# Design review: a minibinder against a Sesamum disease resistance protein

The starting design was a 64-residue minibinder that laid its first strand alongside a strand of the target, with its first helix covering the neighboring surface. The target was a disease resistance protein from Sesamum, possibly a single domain of it. All structures and outcomes described here were predicted by computation, and none was checked by experiment.

Target sequence: MLHSLNKLSLENSRLQWEDITTKIGSLPLLQVPKLFNDAVIGPRWETVEGQFCRLTFPRIFGIDDLEYWTVAESSHFPCLKHLDLVEVCKLKKIPPSFGEIQTLEWIKLNDCSDSAVVSTKEIAEQQEEFGNQDFLVQVYIYGEPNYKLKSLASHNFRIF

Starting design: MRVIARFEFPPDAELPVAEALEIVQDLFGDFIRGMTVEQVTTPEQTVIHFRNPDDELIVFVRRN

Backbone model:
């Protein structure tokens, strides 16, 4: 049964990140997980190689507790194309290894932390250095963005 | 009533209630106290609903 699962939505389920990594991450065909509003709790998410094998477009909305997302190698997400983060307010960095994911096409950040935005600028620079000319970051900020964030804007890093 | 998890399967998938129950027990241990199970089949889809006394719902769905 789970071997054929391709879509999963979680909201207010209050799972642990260890459950996501070990139980959801082992699903061989999962492409589009959606994690909303306390679907997962806990400050740390560490991935391992061999999981999320077909993951292409994770959407993570309103996950209040996540502070540290650790992805040691780009091979942990071999098919990743898109990342959409909304109101992931305590997350300090997007994993730097995302700068080496050759399939990655865009990252969207909406109302995330300033440090996460800065870290994603570094990812955009690394993607350009590796020749990924179509890579794009879109940052949406509610309210007044500070001058440091506005100064990061470039052809592949857009702030709205 | 609130859906806390929705598992969606392609049309070819088998959807056995016993395997769905094992998944719910493994991931949502606190959910299962007082839980009821209902399977509903229409021409458009097969759905397994797991419902607890707090009106939380876990759904497994396959379109036919």
């Amino acid at each position: 049964m789970l071997h054929s699962l391709n879509k999963l939505s979680l909201e207010n389920s209050r799972l642990q990140w260890e459950d996501i990594t070990t139980k959801i991450g082992s699903l061989p065909l999962l492409q589009v997980p959606k994690l909303f509003n306390d679907a997962v709790i806990g400050p740390r998410w560490e991935t391992v190689e061999g999981q999320f094998c077909r993951l292409t477009f994770p959407r993570i909305f309103g996950i209040d507790d996540l502070e540290y997302w650790t992805v040691a190698e780009s091979s942990h997400f071999p098919c990743l194309k898109h990342l959409d983060l909304v109101e992931v307010c305590k997350l300090k960095k997007i994993p730097p290894s995302f700068g080496e994911i050759q399939t990655l096409e865009w990252i969207k950040l909406n109302d995330c932390s300033d440090s996460a935005v800065v870290s994603t600028k570094e990812i955009a620079e690394q993607q350009e250095e590796f020749g990924n000319q179509d890579f794009l970051v879109q940052v949406y900020i509610y309210g007044e963005p500070n001058y440091k964030l506005k100064s990061l804007a470039s052809h592949n890093f857009r702030i709205f | 009533m609130r859906v806390i998890a929705r598992f969606e399967f392609p049309p070819d998938a088998e959807l056995p209630v016993a395997e769905a129950l094992e998944i719910v027990q493994d991931l949502f241990g606190d959910f299962i106290r007082g839980m009821t199970v209902e399977q509903v089949t229409t021409p458009e889809q097969t759905v397994i609903h797991f419902r607890n006394p707090d009106d939380e719902l876990i759904v497994f769905v396959r379109r036919n």

The binder's Ile4, Arg6 and Glu8 formed backbone hydrogen bonds with target Glu11, Ser9 and Lys7, respectively. From the same binder strand, Phe7 rested against target Leu5 and Leu8, and Phe9 against target Met1, Leu2 and Leu5. The binder's Leu15, Pro16, Glu19 and Phe60 also gathered around target Met1. Farther along the binder's helix, Asp26 formed a salt bridge with target Lys23, and Phe28 lay against target Ser13 and Leu15.

Below, residues belong to the binder unless marked as the target's.

## 1. Positions 16 and 20

With alanine in place of Pro16 and aspartate in place of Ala20, both in the first helix, the modelled interaction got weaker. Ala16 lost the proline's contact with target Met1. Asp20 gained a hydrogen bond to that methionine's backbone, but Glu19 lost its own. The new carboxylate may simply have displaced its neighbor, leaving nothing to offset the lost packing.

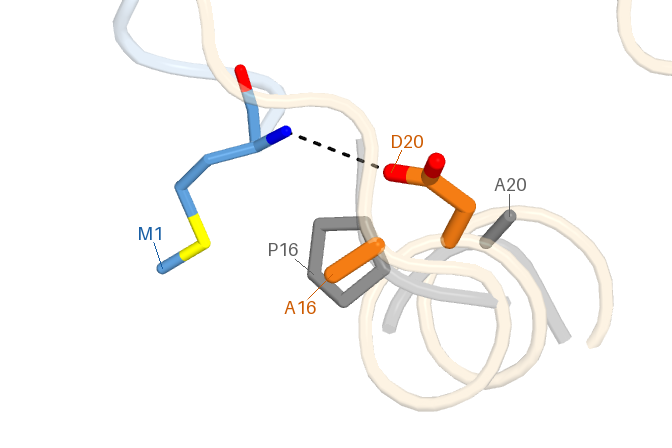
Aspartate in place of Ala20 and alanine in place of Pro16 near target Met1, with old side chains gray, new ones orange and the target blue. Here and below, any dashes link polar atoms that lie close in one sampled model; some don't hold up in repeat predictions, and the text doesn't count them.

## 2. Positions 6, 14 and 23

Alanine in place of Arg6, phenylalanine in place of Glu14 and threonine in place of Ile23 left the prediction about level. Ala6 kept the strand's hydrogen bond to target Ser9, which uses only backbone atoms. Thr23 still met target Leu2, and loop residue 14 still only grazed target Met1, although Pro16 lost its contact there. The starting design was kept.

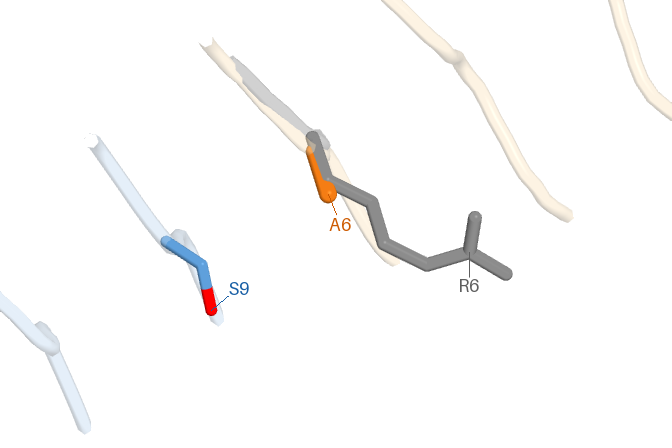
Alanine in place of Arg6, opposite target Ser9.

## 3. Positions 19 and 23

Glutamine in place of Glu19 and valine in place of Ile23 made no appreciable difference to the calculation. Both helix positions kept their roles: Gln19 lay against target Met1 and hydrogen-bonded to its backbone, while the shorter Val23 still reached target Leu2. In this pose, position 19 apparently did not need a charge.

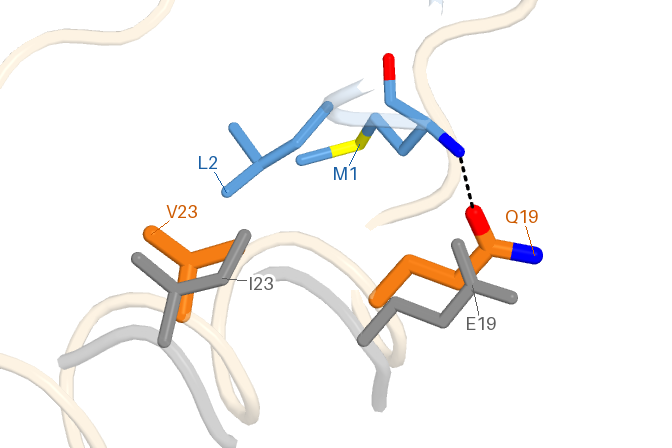
Valine in place of Ile23 and glutamine in place of Glu19, with target Met1 and Leu2.

## 4. Positions 3 and 9

A variant with tyrosine in place of Val3 and leucine in place of Phe9, both on the first strand, was neither favored nor disfavored. Tyr3 only brushed target Glu11 and Asn12. Leu9 kept target Leu5 and added target Ser4, while several neighboring contacts shifted from target Met1 toward Leu2. A smaller hydrophobic side chain seemed adequate at position 9.

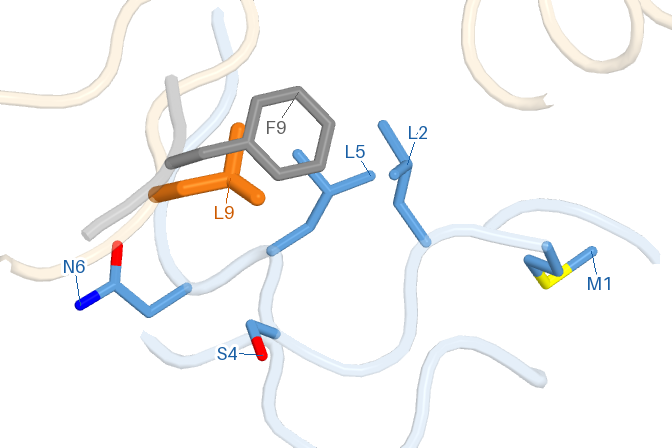
Leucine in place of Phe9, with target Met1, Leu2, Ser4, Leu5 and Asn6.

## 5. Positions 14 and 26

Glutamine in place of Glu14 and tyrosine in place of Asp26 brought a large predicted loss. Loop residue 14 remained at the fringe of the interface. In the helix, Tyr26 kept the packing and the backbone hydrogen bond with target Lys23 but could not form the salt bridge, while Leu27 gained contact with target Ile24. The missing charge pair may have contributed, but neither change was tested alone.

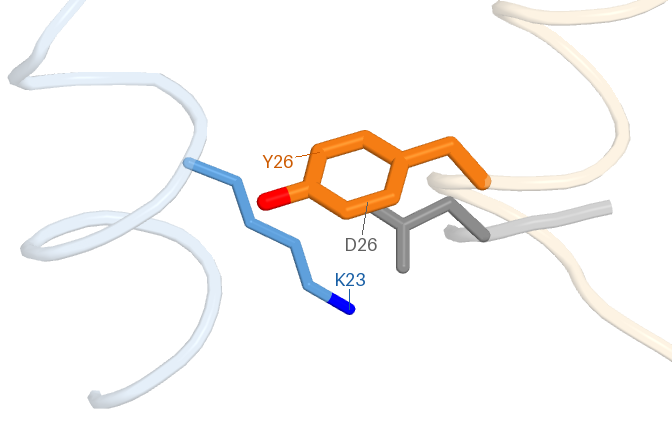
Tyrosine in place of Asp26, beside target Lys23.

## 6. Positions 6 and 7

Threonine in place of Arg6 and glutamine in place of Phe7 were strongly disfavored by the calculation. The binder could no longer be placed reliably, so there were no new contacts to interpret. Since position 6 had accepted alanine, the likelier cause was a polar amide replacing the ring that had covered target Leu5 and Leu8.

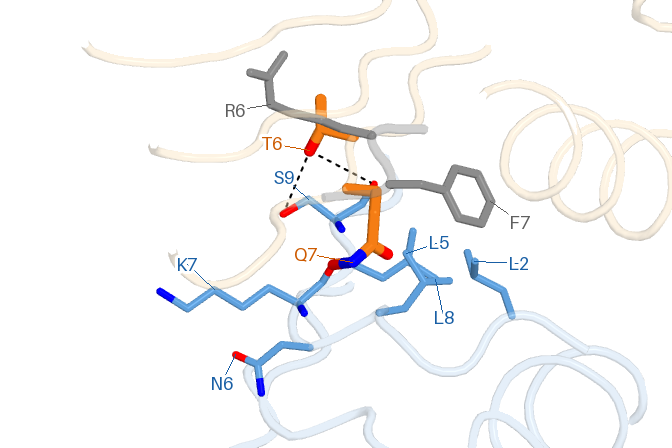
Glutamine in place of Phe7 and threonine in place of Arg6, with target Leu2 and Leu5 through Ser9.

## 7. Positions 26 and 60

With tyrosine in place of Asp26 and methionine in place of Phe60, the modelled interaction stayed about the same. Tyr26 again lacked the salt bridge, but this time hydrogen-bonded to target Ser26. Position 60, on the fourth strand, let go of target Met1, as did Phe9, Leu15 and Pro16, while Ile23 and Leu27 gained target Leu5 and Ile24. The salt bridge therefore looked dispensable, and its absence alone could not explain variant 5.

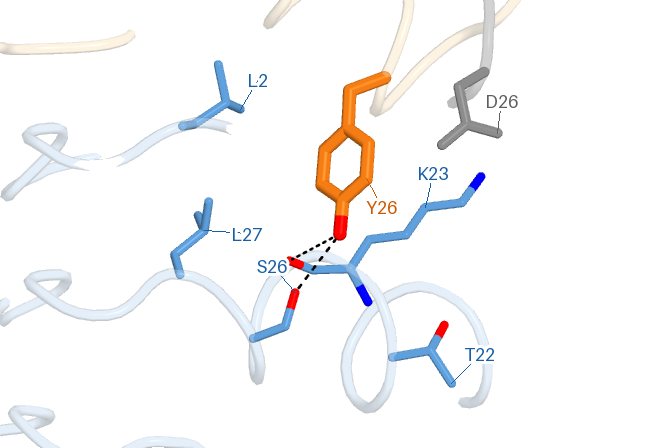
Tyrosine in place of Asp26, with target Leu2, Thr22, Lys23, Ser26 and Leu27.

## 8. Positions 1 and 16

Arginine in place of Met1 and isoleucine in place of Pro16 gave a predicted gain. The contacts did not explain it: position 1 had no lasting target contact before or after, and Ile16, early in the helix, touched target Met1 less than proline had. Both changes were carried forward as the best design so far.

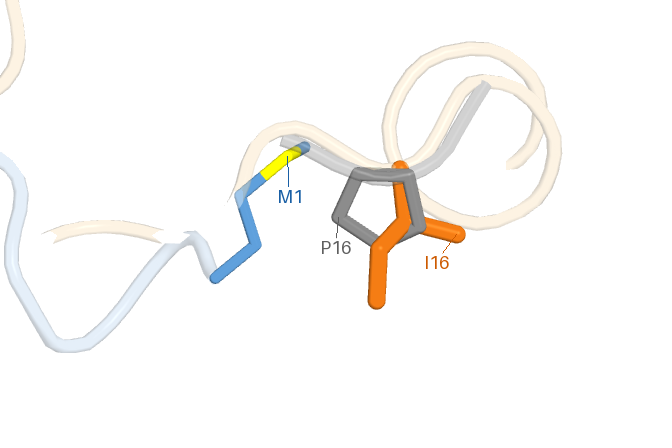
Isoleucine in place of Pro16, near target Met1.

## 9. Positions 10 and 15

Two loop changes, phenylalanine in place of Pro10 and asparagine in place of Leu15, weakened the modelled interaction. Phe10 made a backbone hydrogen bond with target Ser4 and reached target Leu5, Asn6 and Leu29. However, Asn15, Phe9 and Glu19 all lost hold of target Met1. The added contacts apparently did not repay the cost of rearranging this region, and neither change was kept.

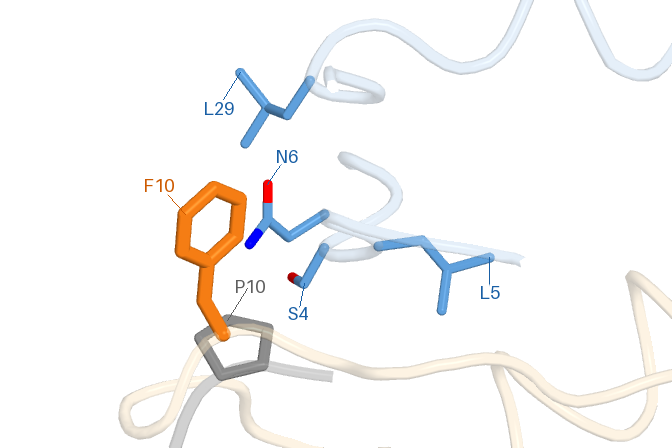
Phenylalanine in place of Pro10, with target Ser4, Leu5, Asn6 and Leu29.

## 10. Positions 7 and 20

With tyrosine in place of both Phe7 and Ala20, the modelled interaction got much weaker. Tyr7 met target Leu2, Leu5 and Leu8, just as phenylalanine had in the best design so far. Tyr20 pressed against target Leu2, Phe9 and Leu15 lost target Met1, and Asp26 lost its backbone hydrogen bond to target Lys23. A hydroxyl among leucines or crowding by the much larger residue 20 could have been responsible.

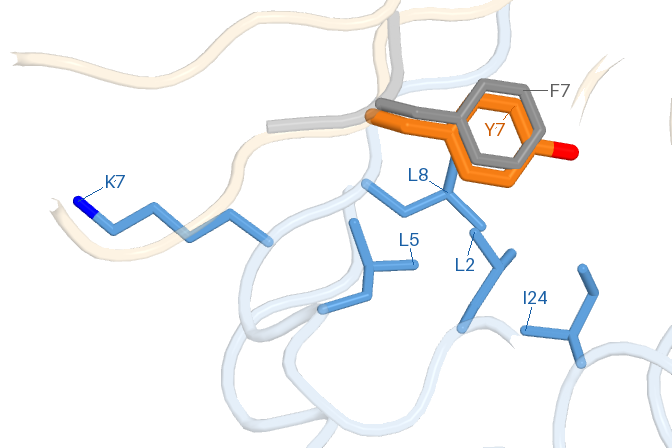
Tyrosine in place of Phe7, with target Leu2, Leu5, Lys7, Leu8 and Ile24.

## 11. Positions 1, 15 and 22

Methionine in place of Arg1, proline in place of Leu15 and aspartate in place of Glu22 produced a large predicted gain. Asp22 hydrogen-bonded from the helix to target His3, where the longer glutamate had found no stable partner. Neither the restored Met1 nor Pro15 made a lasting contact.

Phe9 moved from target Met1 to Ser4, Pro10 met target Asn6, and Arg6 settled against target Ser9. Glu19 gave up its hydrogen bond to target Met1, and Ile23 left target Leu2. The new hydrogen bond and closer fit along the strand plausibly outweighed these losses, though no single change could be credited. This became the best design so far.

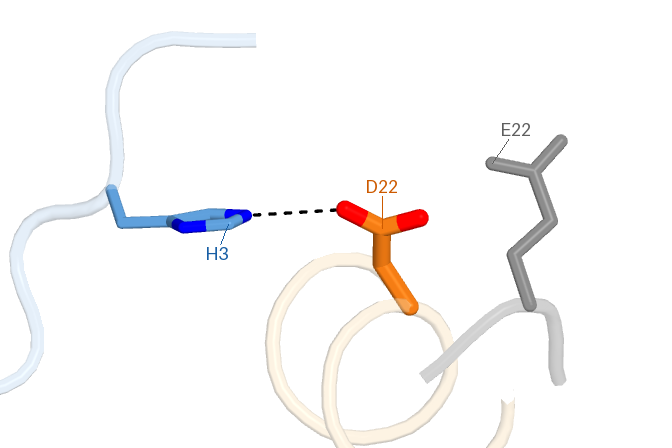
Aspartate in place of Glu22, beside target His3.

## 12. Positions 9 and 13

Glutamate in place of Phe9 and serine in place of Ala13 were heavily disfavored by the calculation, which found no dependable binding arrangement. Loop residue Ala13 had only skimmed target Ser4, whereas Phe9 had lain against target Ser4 and Leu5. Given that leucine had been tolerated at position 9, the probable problem was a charge in a hydrophobic contact.

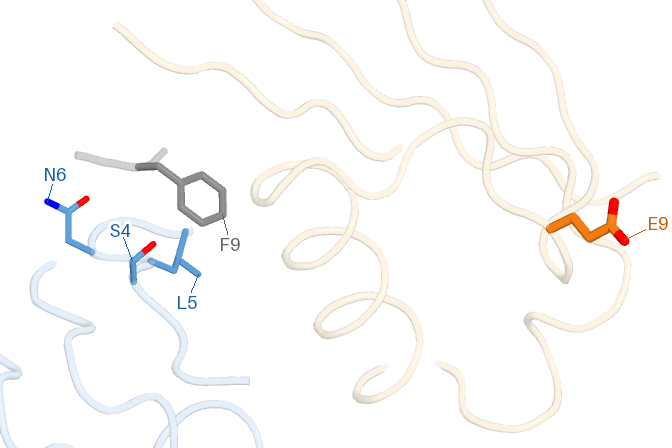
Glutamate in place of Phe9, overlaid on the earlier design's pose, with target Ser4, Leu5 and Asn6.

## 13. Positions 4 and 15

With asparagine in place of Ile4 and glutamate in place of Pro15, the modelled interaction got stronger. Asn4 kept the backbone pairing with target Glu11 and added a hydrogen bond to that residue, something isoleucine's side chain cannot do. Loop position 15 still had no lasting contact, making the amide the more visible, though unproven, explanation. Both changes entered the best design so far.

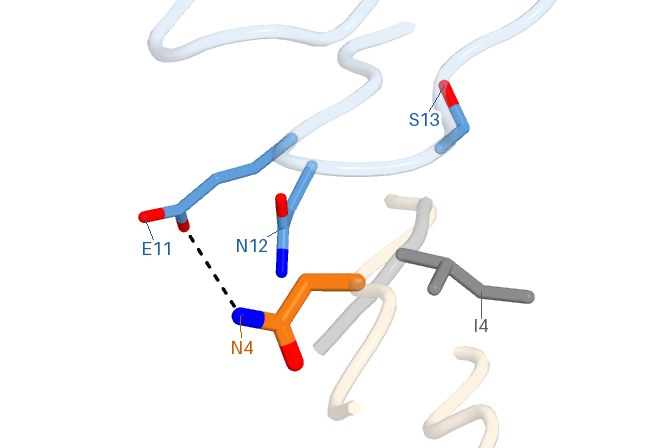
Asparagine in place of Ile4, with target Glu11, Asn12 and Ser13.

## 14. Positions 5, 19 and 28

Threonine in place of Ala5, asparagine in place of Glu19 and tyrosine in place of Phe28 led to a large predicted loss, with the binder's placement left uncertain. By this stage Glu19 had been hydrogen-bonding to target Ser4 and the backbone of target Leu5, a reach asparagine may have lacked. Phe28 had covered target Leu10, Ser13 and Leu15, where a hydroxyl might fit poorly. Threonine could also have crowded target Ser9 and Leu10. These possibilities could not be separated.

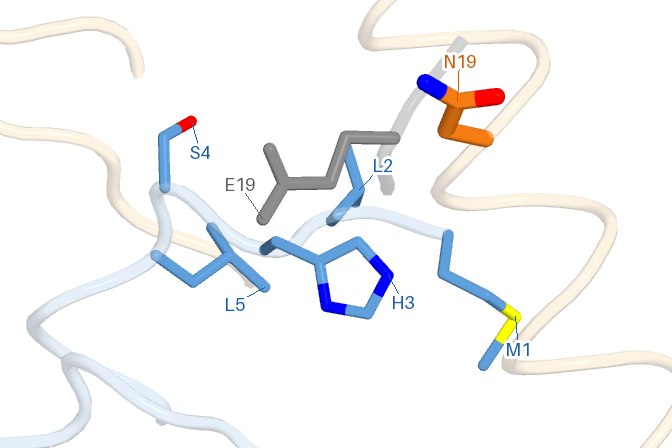
Asparagine in place of Glu19, with target Met1 through Leu5.

## 15. Positions 1, 6 and 26

Arginine in place of Met1, lysine in place of Arg6 and serine in place of Asp26 left the modelled interaction essentially unchanged. Arg1 hydrogen-bonded to the backbone of target Asn12 and Ser13, but brought its positive charge close to target Arg14. Lys6 and Ser26 kept their backbone hydrogen bonds while losing packing against target Ser9 and Lys23, respectively. Gains and costs may have cancelled, and the changes were not kept.

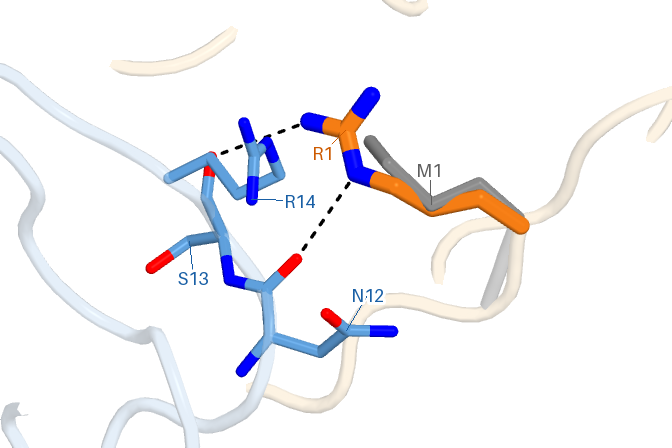
Arginine in place of Met1, with target Asn12, Ser13 and Arg14.

## 16. Positions 7 and 8

Aspartate in place of Phe7 and serine in place of Glu8 caused a large predicted loss and left no trustworthy model of the complex. Glu8 had paired with target Asn6 and Lys7 through its backbone, which serine could in principle also do, and had leaned on that lysine. The stronger suspect was a carboxylate facing target Leu5 and Leu8, echoing the polar change in variant 6.

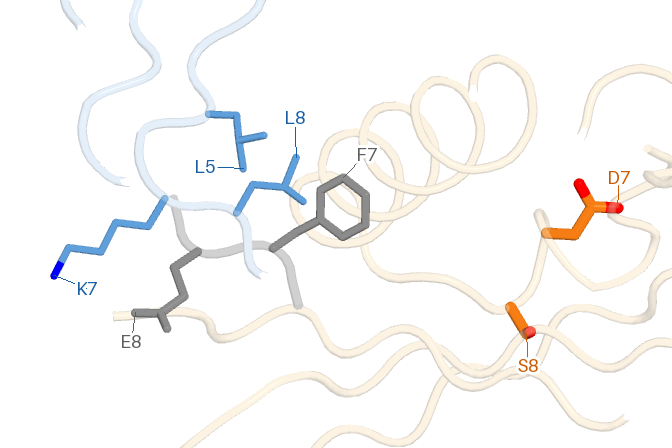
Aspartate in place of Phe7 and serine in place of Glu8, overlaid on the earlier design's pose, with target Leu5, Lys7 and Leu8.

## The final design and what the predictions favor

Variant 13 was the best overall, with a confidently modelled interface and a large predicted gain over the start. It carried asparagine in place of Ile4, glutamate in place of Leu15, isoleucine in place of Pro16 and aspartate in place of Glu22.

Final design: MRVNARFEFPPDAEEIVAEALDIVQDLFGDFIRGMTVEQVTTPEQTVIHFRNPDDELIVFVRRN

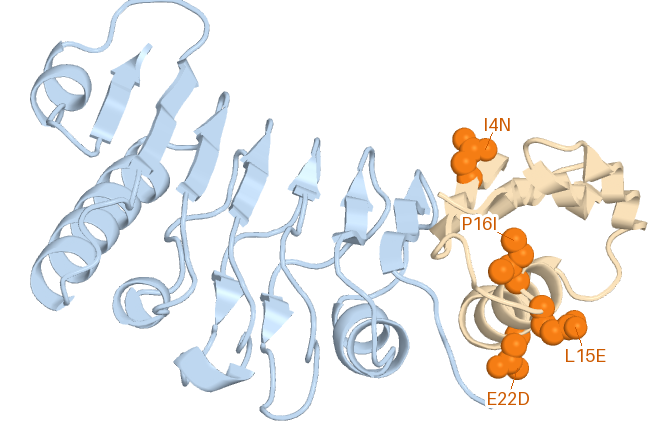
The final complex, with the target pale blue, the binder pale orange and side chains that differ from the start as orange spheres.

The predictions favored a binder strand paired through positions 4, 6 and 8 with the target's backbone from Asn6 to Glu11. Position 6 tolerated different side chains, and asparagine at 4 offered an extra hydrogen bond. The target's Leu5 and Leu8 appeared to need hydrophobic partners: phenylalanine at 7, and phenylalanine or leucine at 9.

On the helix, the favored design used Glu19 and Asp22 to hydrogen-bond with target His3 through Leu5, and Ile23, Leu27 and Phe28 to cover a largely hydrophobic surface. Neither the original cluster around target Met1 nor the salt bridge to target Lys23 seemed essential.

The calculations argued most clearly against polar or charged residues at 7 and a charge at 9. Combinations that enlarged Ala20, or shortened Glu19 while adding a hydroxyl to Phe28, were also disfavored. Every variant combined several changes, so each of these preferences remained an inference.